Changes to an antibody Fv modelled against a Pseudomonas immunity protein

The target, an immunity protein from Pseudomonas (residues written without a prefix): MSYLESVIINEPIADVLTAFIPRVPYQTIDYLYVQFKFEVIANGELIEVYKQLFKDGVFVKNEKGQPMKGPNWSVPDFVTLNKYRADTLDTPSNPV

The starting Fv (heavy chain H:, light chain L:, each numbered sequentially): VH: EVQLVQSGPELKKPGASVKVSCKASGYTFTYYFFNWVRQAPGQGLEWMGWISSIFNWITYADDFKGRFVFSLDTSVSTAYLQISSLKAEDTAVYYCERLPKPDNWGQGTLVTVSS VL: DIQVTQSPSSLSASVGDRVTITCITSTDINTLLNWYQQKPGKVPKLLISGASRLQPGVPSRFSGSGSGTDFTLTISSLQPEDVATYYCLQFIDVLLTFGQGTKVEIK

Predicted complex (target, then binder):
Amino acid sequence: MSYLESVIINEPIADVLTAFIPRVPYQTIDYLYVQFKFEVIANGELIEVYKQLFKDGVFVKNEKGQPMKGPNWSVPDFVTLNKYRADTLDTPSNPV
Amino acid sequence: EVQLVQSGPELKKPGASVKVSCKASGYTFTYYFFNWVRQAPGQGLEWMGWISSIFNWITYADDFKGRFVFSLDTSVSTAYLQISSLKAEDTAVYYCERLPKPDNWGQGTLVTVSS
Amino acid sequence: DIQVTQSPSSLSASVGDRVTITCITSTDINTLLNWYQQKPGKVPKLLISGASRLQPGVPSRFSGSGSGTDFTLTISSLQPEDVATYYCLQFIDVLLTFGQGTKVEIK
């Protein structure tokens, strides 16, 4: 099971979005959920959590309407705890 | 069951306009992004852009900024591609695509532009 | 824009041969690459997601590998029904990019 598949399957949606945006666009994360955990998309869960993260100040929008880290952004636990080891994934080239 | 059903083939003259429809059934239309993909005869797949009612997002690939307009009508669960000022090089099959489980492509709409 | 260079542009092989198709990207895209199959006269079909995840119903002779900039689709034993054009797609960016395609034929 790849790093990205493990993260999508196991971690809370809010933590996935917080860890990857803005470096990875929302549309890419949507595609990952479609491929690895489709119920999140089919039930409208991804968009609802994303909207809530803006309300919570985790994300803000710049002048062009693009997401940016907000004042309440913090690194999710699965990142700081290094929960997914390299021996279960390809050698990381770029943190996502 | 999720399905994308596209409008039928179009034969047009240069300078005309065309509107291709892609009707979605079997899901909640507003939760998804819709891609438009072009395939000219004998050529490869070319991503044109995507549209969603999520934050009213529309993105066009650079080659498709201008004469190509995406739109949605959520009341009838339909995505549209409008091409204005048609040129012979617009002759292609146009696909709408959405990635549910399994992946879901419309059947394609052949647009032929000839004098 | 992220460039995706697919090779070869076409190949011809015998039934039972191992077939390898490569996509190379202009920048690191992690594993955010899909593989599609398009049989003649048919719509494209997703084979492999996220570089290596085989889609339900896809034969186990198909596999994907790679990360970063170099990606490979392998057919371990080519079958007649595998005659198709294969495409990779990067999706790390808001602007998606297909490779130009690889046409696979039987000798």

None of these antibodies was made or assayed, and all structures and effects on binding are computed predictions.

1. L:V94D put a carboxylate in CDR-L3, where the valine had rested against P25 of the target. Predicted affinity was lower, and the starting design remained the template, the best design so far. The complex could not be placed reliably, so the new contacts were unknown. In this setting, trading a nonpolar contact with proline for a charge may have been costly.

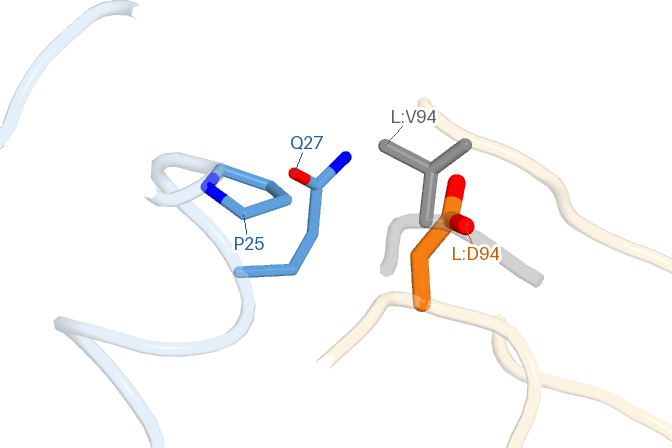
L:V94D near P25 and Q27, with the old side chain in gray, the new one in orange and the target residues in blue. The close-ups each come from a single predicted structure, whose polar contacts are dashed; the text counts only contacts that most of the models share.

2. L:S49N enlarged a framework serine that lay against Q35 and hydrogen-bonded to it. Predicted binding was weaker, so the template was kept. This variant also gave no dependable model. Asparagine can form hydrogen bonds too, but it may have been too bulky so close to the target helix.

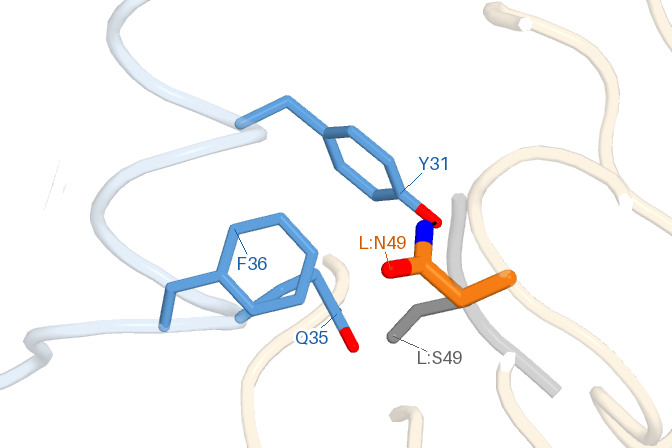
L:S49N with target residues Y31, Q35 and F36.

3. In H:Y32R/L:N30L, the CDR-H1 tyrosine had contacted I41, while the CDR-L1 asparagine had bonded to the backbone of N94 and touched V96. The pair was predicted to be beneficial and became the template. H:R32 only grazed I41, and contacts with N43, G44 and K51 disappeared. However, L:L30 settled against R23, which also formed a salt bridge with L:D28. Engaging this arginine may have outweighed the losses, although neither change was tried alone.

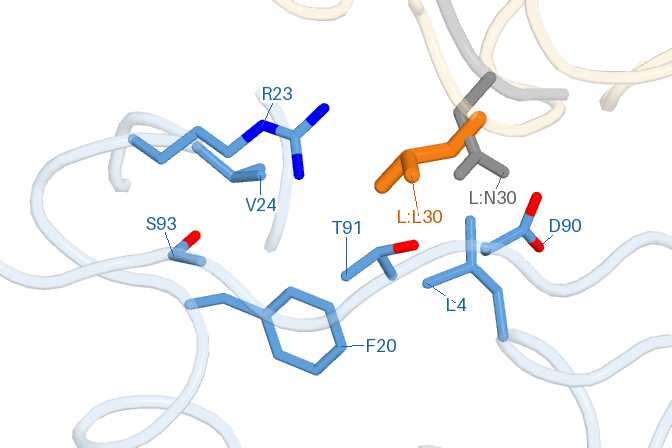
L:N30L among target residues including L4, F20, R23 and V24.

4. H:F33L/L:D93I replaced a CDR-H1 ring that spanned Y26, Q27 and D30, and a CDR-L3 aspartate in marginal contact with P25 and T28. Predicted affinity was much lower, and the pair was dropped. H:L33 reached only Q27, L:I93 just brushed P25, and R23 lost both L:D28 and L:L30. Leucine probably could not cover the helix face as the broad, flat ring had.

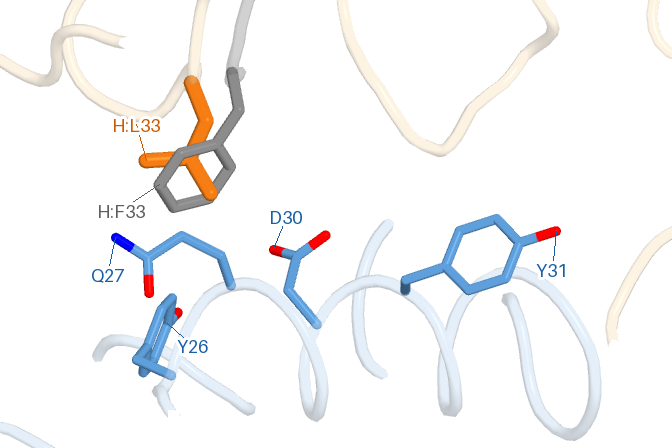
H:F33L opposite Y26, Q27, D30 and Y31.

5. H:S52I/L:V94D changed a CDR-H2 serine with no lasting target contact, along with the valine on P25. The result was weaker predicted binding, leaving variant 3 as the template. The Fv shifted: H:I52 met Y26, while H:W57 left that residue for Q66 and P67. L:D94 hardly reached P25, and R23 exchanged L:D28 and L:L30 for L:I92. The isoleucine may have displaced the tryptophan, but the aspartate had already been unfavorable alone.

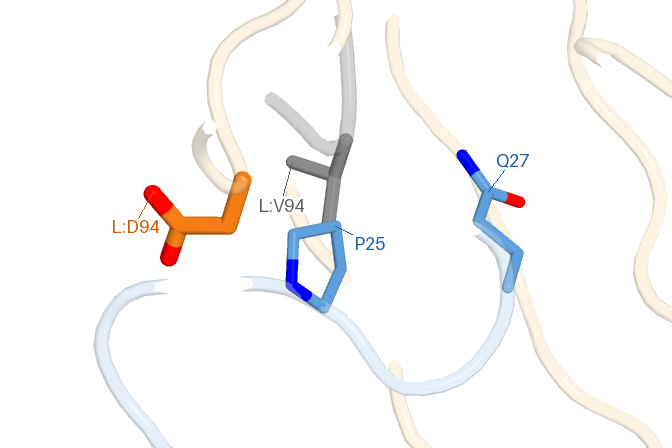
L:V94D beside target residues P25 and Q27.

6. H:F55V shortened a CDR-H2 side chain that had leaned on I47 and Y50. Predicted affinity was higher, and this change was carried forward. The valine sat against Y26 and Y50, H:W57 gained P67, and L:I92 took over R23 from L:D28 and L:L30, while H:L99 lost Y31. A compact hydrophobic residue probably let the loop seat better by the two tyrosines. The salt bridge from variant 3 was evidently dispensable.

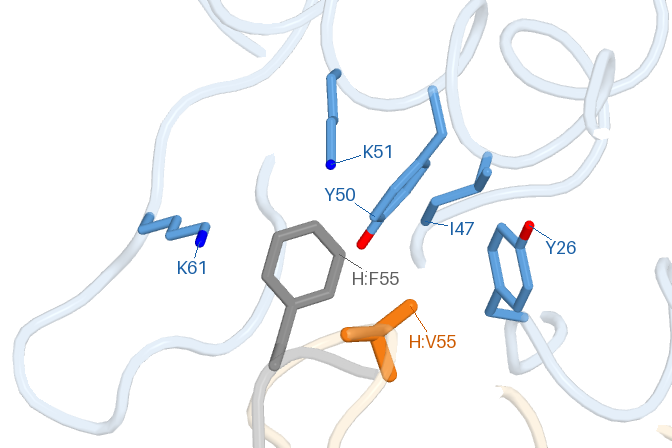
H:F55V with Y26, I47, Y50, K51 and K61 of the target.

7. H:F33L/L:S49K altered the ring over Y26, Q27 and D30 and the framework serine, which by now hydrogen-bonded to Y31. This combination was predicted to be strongly deleterious and was discarded. No trustworthy arrangement of the complex emerged. Either change could have been responsible, since the leucine had appeared in variant 4 and a larger residue at L:49 had been unfavorable in variant 2.

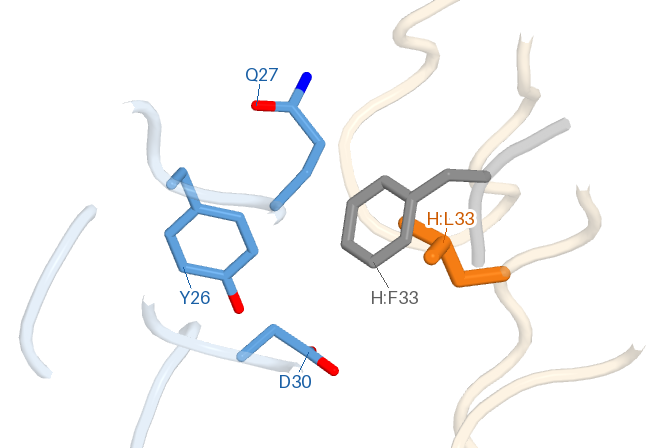
H:F33L facing target residues Y26, Q27 and D30.

8. H:F33L/H:L99I/L:L32V combined the same ring replacement with changes to two leucines. H:L99 in CDR-H3 had skimmed Q27, and L:L32 in CDR-L1 had contacted the target's L4, T28 and L32. Predicted binding was far weaker, so variant 6 stayed the template. The Fv moved, with H:L33 holding only Q27, L:V32 retaining faint contact with L4 and T28, and L:I92 leaving R23. New contacts from H:I99 to Y31 and L:S49 to Q35 did not compensate. Suspicion fell on H:F33L, common to three large losses although never isolated.

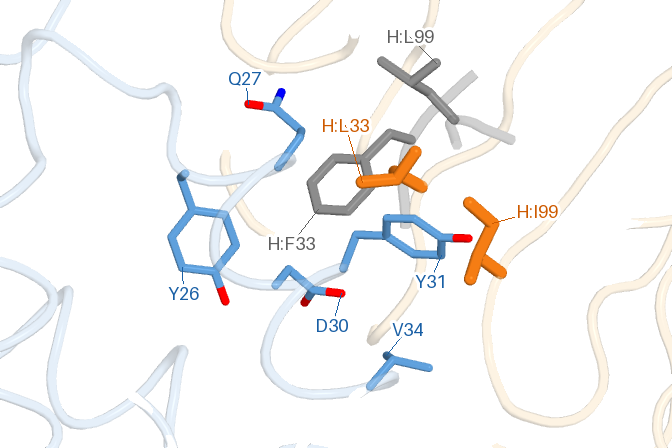
H:F33L and H:L99I with Y26, Q27, D30, Y31 and V34.

9. L:T31S removed a methyl group from a CDR-L1 residue at the fringe of L4. The change was predicted to be neutral and was not adopted. Serine made the same glancing contact, while H:L99 gained Q27 and L:R53 bonded to Q35. The methyl apparently contributed little.

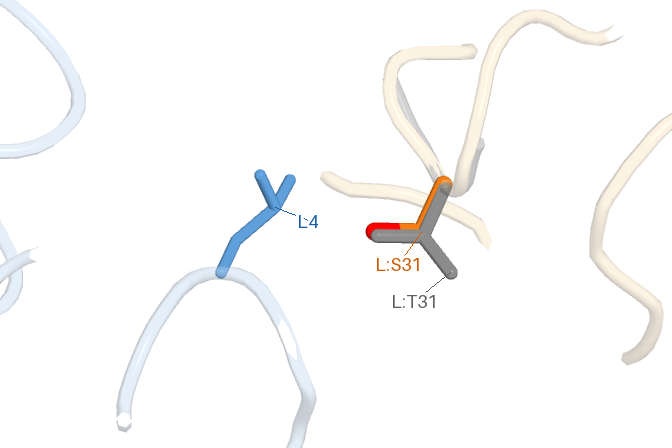
L:T31S next to the target's L4.

10. H:F29Y/L:T31S/L:D93I/L:V94D changed a CDR-H1 phenylalanine with no persistent target contact, the threonine near L4, the aspartate skirting R23 and P25, and the valine on P25. Predicted affinity rose, and all four changes entered the template. L:I93 lay along R23, L:D94 kept the P25 contact, and the L:G50 backbone bonded to Y31. H:Y29 and L:S31 only brushed F38 and L4, respectively, and L:L30 lost P92. Both CDR-L3 changes had appeared in poorer variants, but together they moved the charge one position along, perhaps giving the aliphatic stem of R23 a nonpolar partner. Their individual contributions remained unresolved.

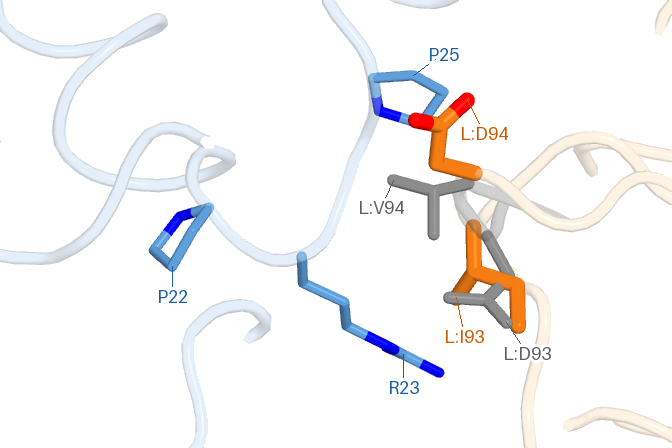
L:D93I and L:V94D beside P22, R23 and P25.

11. H:L99I/L:L32V/L:L95I exchanged three leucines for beta-branched residues. The first had contacted Q27, the second the target's L4, T28 and L32, and the third, in CDR-L3, had no stable target partner. Predicted binding was stronger, making this the new template. Neither isoleucine held a steady target contact, and L:V32 only grazed L4 and T28, so the contacts did not explain the gain. Two of these changes had been in variant 8, which strengthened the case against H:F33L there.

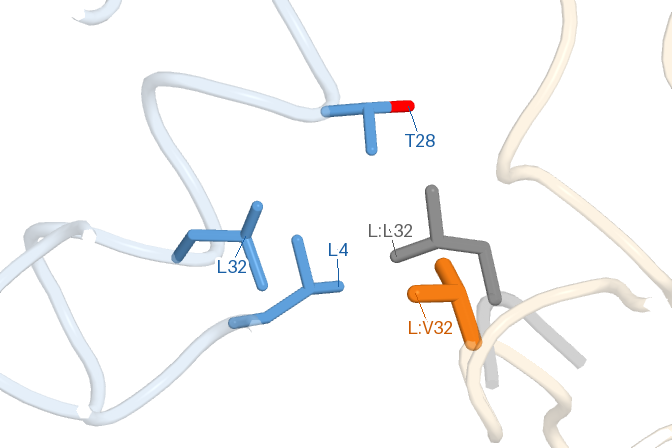
L:L32V with the target's L4, T28 and L32.

12. H:N56D/L:L30T/L:D94G touched three loops. In the template, the backbone of H:N56 in CDR-H2 bonded to K61, L:L30 lay against Y3 and L4, and L:D94 contacted P25 while pairing backbone to backbone with R23. Predicted affinity fell sharply, and none of the changes was kept. H:D56 lost the K61 bond despite its complementary charge, and L:T30 kept L4 but exchanged Y3 for P92. L:G94 preserved the R23 bond but lost P25. The cost may have come from these accumulated losses, along with the flexibility of glycine.

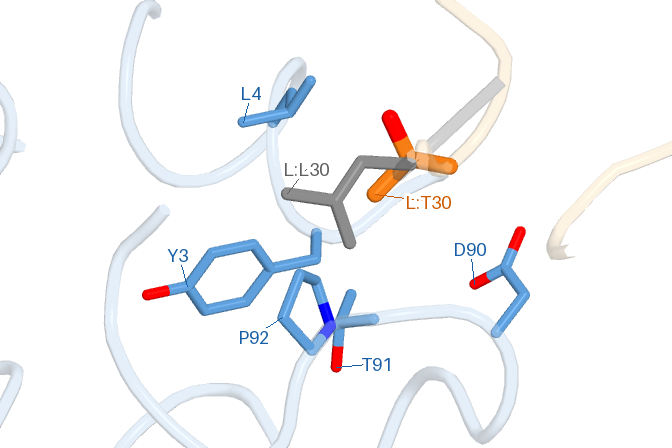
L:L30T among Y3, L4, D90, T91 and P92.

13. H:N56R placed a long, positive side chain on the residue whose backbone bonded to K61. Predicted binding was essentially unchanged, and variant 11 remained the template. The bond survived, and L:L30 picked up P95. An interaction made through the main chain probably explained why arginine was tolerated even beside a lysine.

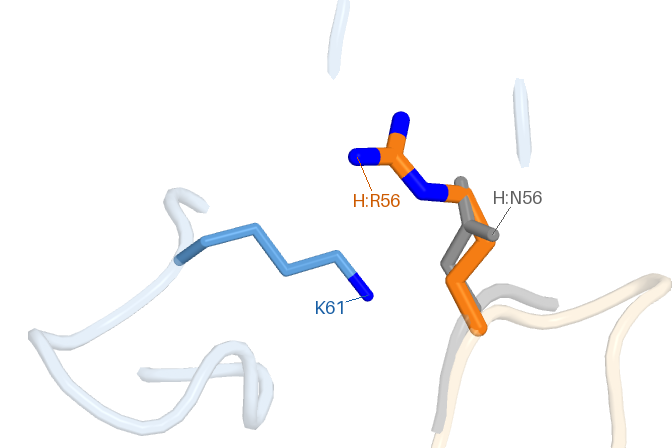
H:N56R alongside the target's K61.

14. H:V55A/L:D94L trimmed the valine that contacted Y26 and Y50 and bonded through its backbone to K61. It also replaced the aspartate at R23 and P25. The pair was predicted to be highly deleterious and was set aside. With no reliable model of the complex, the cause was uncertain. Alanine may have been too small to bridge the tyrosines, or leucine may have fitted CDR-L3 poorly.

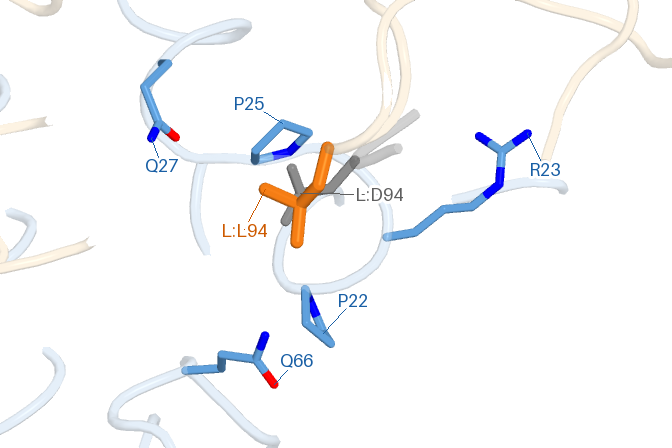
L:D94L with P22, R23, P25, Q27 and Q66.

15. H:T30H/H:K101R/L:F91L/L:I92R changed two residues in each chain. H:T30 in CDR-H1 had no regular target contact, and H:K101 in CDR-H3 lay on Q35. In CDR-L3, L:F91 covered T28 and Y31 with a backbone bond to T28, while L:I92 lightly touched L4, R23 to P25, and T28. Much weaker binding was predicted, and the template stood. The Fv shifted, with H:H30 and H:R101 reaching F38 and the latter bonding to the V34 backbone. L:L91 kept its hydrogen bond but lost the ring's packing, and L:R92 bonded to the R23 backbone while bringing two positive charges together. CDR-H2 lost both K61 bonds and the contact between H:W50 and P25. Repulsion and lost packing plausibly outweighed the new contacts.

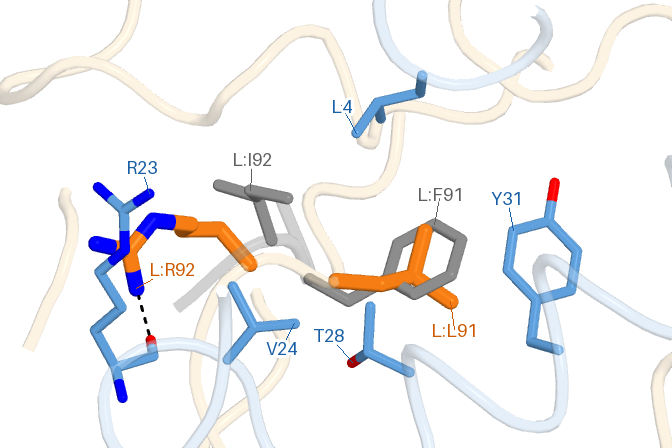
L:F91L and L:I92R with L4, R23, V24, T28 and Y31.

16. H:V55I/L:G50A/L:I92V added a carbon to the valine at Y26, Y50 and K61, and another to the CDR-L2 glycine whose backbone bonded to Y31. It also shortened the isoleucine loosely adjoining R23 to P25. Predicted affinity was far lower, and the changes were rejected. H:I55 still met both tyrosines and L:V92 stayed peripheral, but the Fv moved. The backbone bonds to K61 and Y31 were lost, as were contacts from H:W50 to P25 and H:W57 to I21, despite gains at Q66 and F36. Even slight extra bulk may have pushed these closely fitted loops out of position.

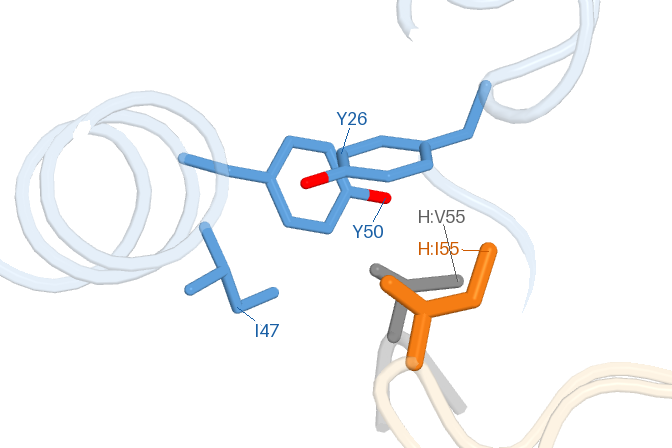
H:V55I near target residues Y26, I47 and Y50.

Variant 11 was the best design overall, with a confidently modelled interface and much higher predicted affinity than the start. It carried H:F29Y/H:Y32R/H:F55V/H:L99I and L:N30L/L:T31S/L:L32V/L:D93I/L:V94D/L:L95I.

Its sequence: VH: EVQLVQSGPELKKPGASVKVSCKASGYTYTYRFFNWVRQAPGQGLEWMGWISSIVNWITYADDFKGRFVFSLDTSVSTAYLQISSLKAEDTAVYYCERIPKPDNWGQGTLVTVSS VL: DIQVTQSPSSLSASVGDRVTITCITSTDILSVLNWYQQKPGKVPKLLISGASRLQPGVPSRFSGSGSGTDFTLTISSLQPEDVATYYCLQFIIDILTFGQGTKVEIK

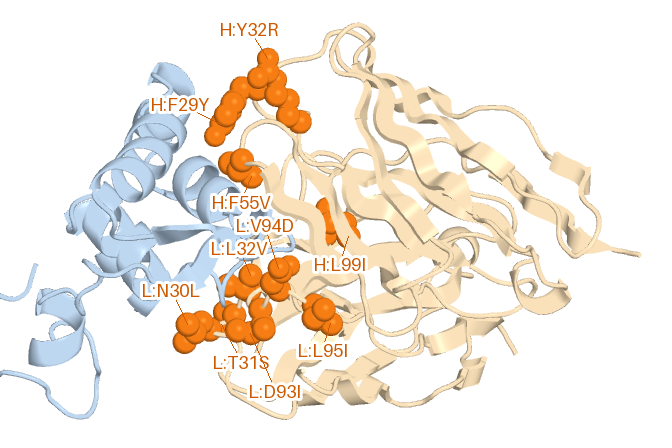
The whole final complex, with the target in pale blue, the Fv in pale orange and the side chains that differ from the start as orange spheres.

The predictions favored aromatic cover over the target surface from P25 to Y31: H:F33 on Y26, Q27 and D30, H:W50 on P25 and Q27, and L:F91 on T28 and Y31. H:W57 extended this cover to I21, P22 and P67. At H:55, a compact valine suited Y26 and Y50 better than phenylalanine, the only gain traced to a single change. Nonpolar L:L30 met Y3 and L4, and L:I93 met R23. Aspartate at L:94 was favored only in the combination that included L:I93.

Hydrogen bonds surrounded this core, from the CDR-H2 backbone to K61 and Q66 and from the CDR-L3 backbone to R23 and T28. Small L:S49 and L:G50 bonded to Y31, and L:R53 bonded to both Y31 and Q35. Serine at L:31 and arginine at H:56 were tolerated.

The predictions argued against enlarging L:49. On the less direct evidence of combined changes, they also disfavored leucine in place of the rings at H:33 and L:91, a positive charge at L:92 beside R23, and changes in size at H:V55 or L:G50 that could unseat the backbone hydrogen bonds.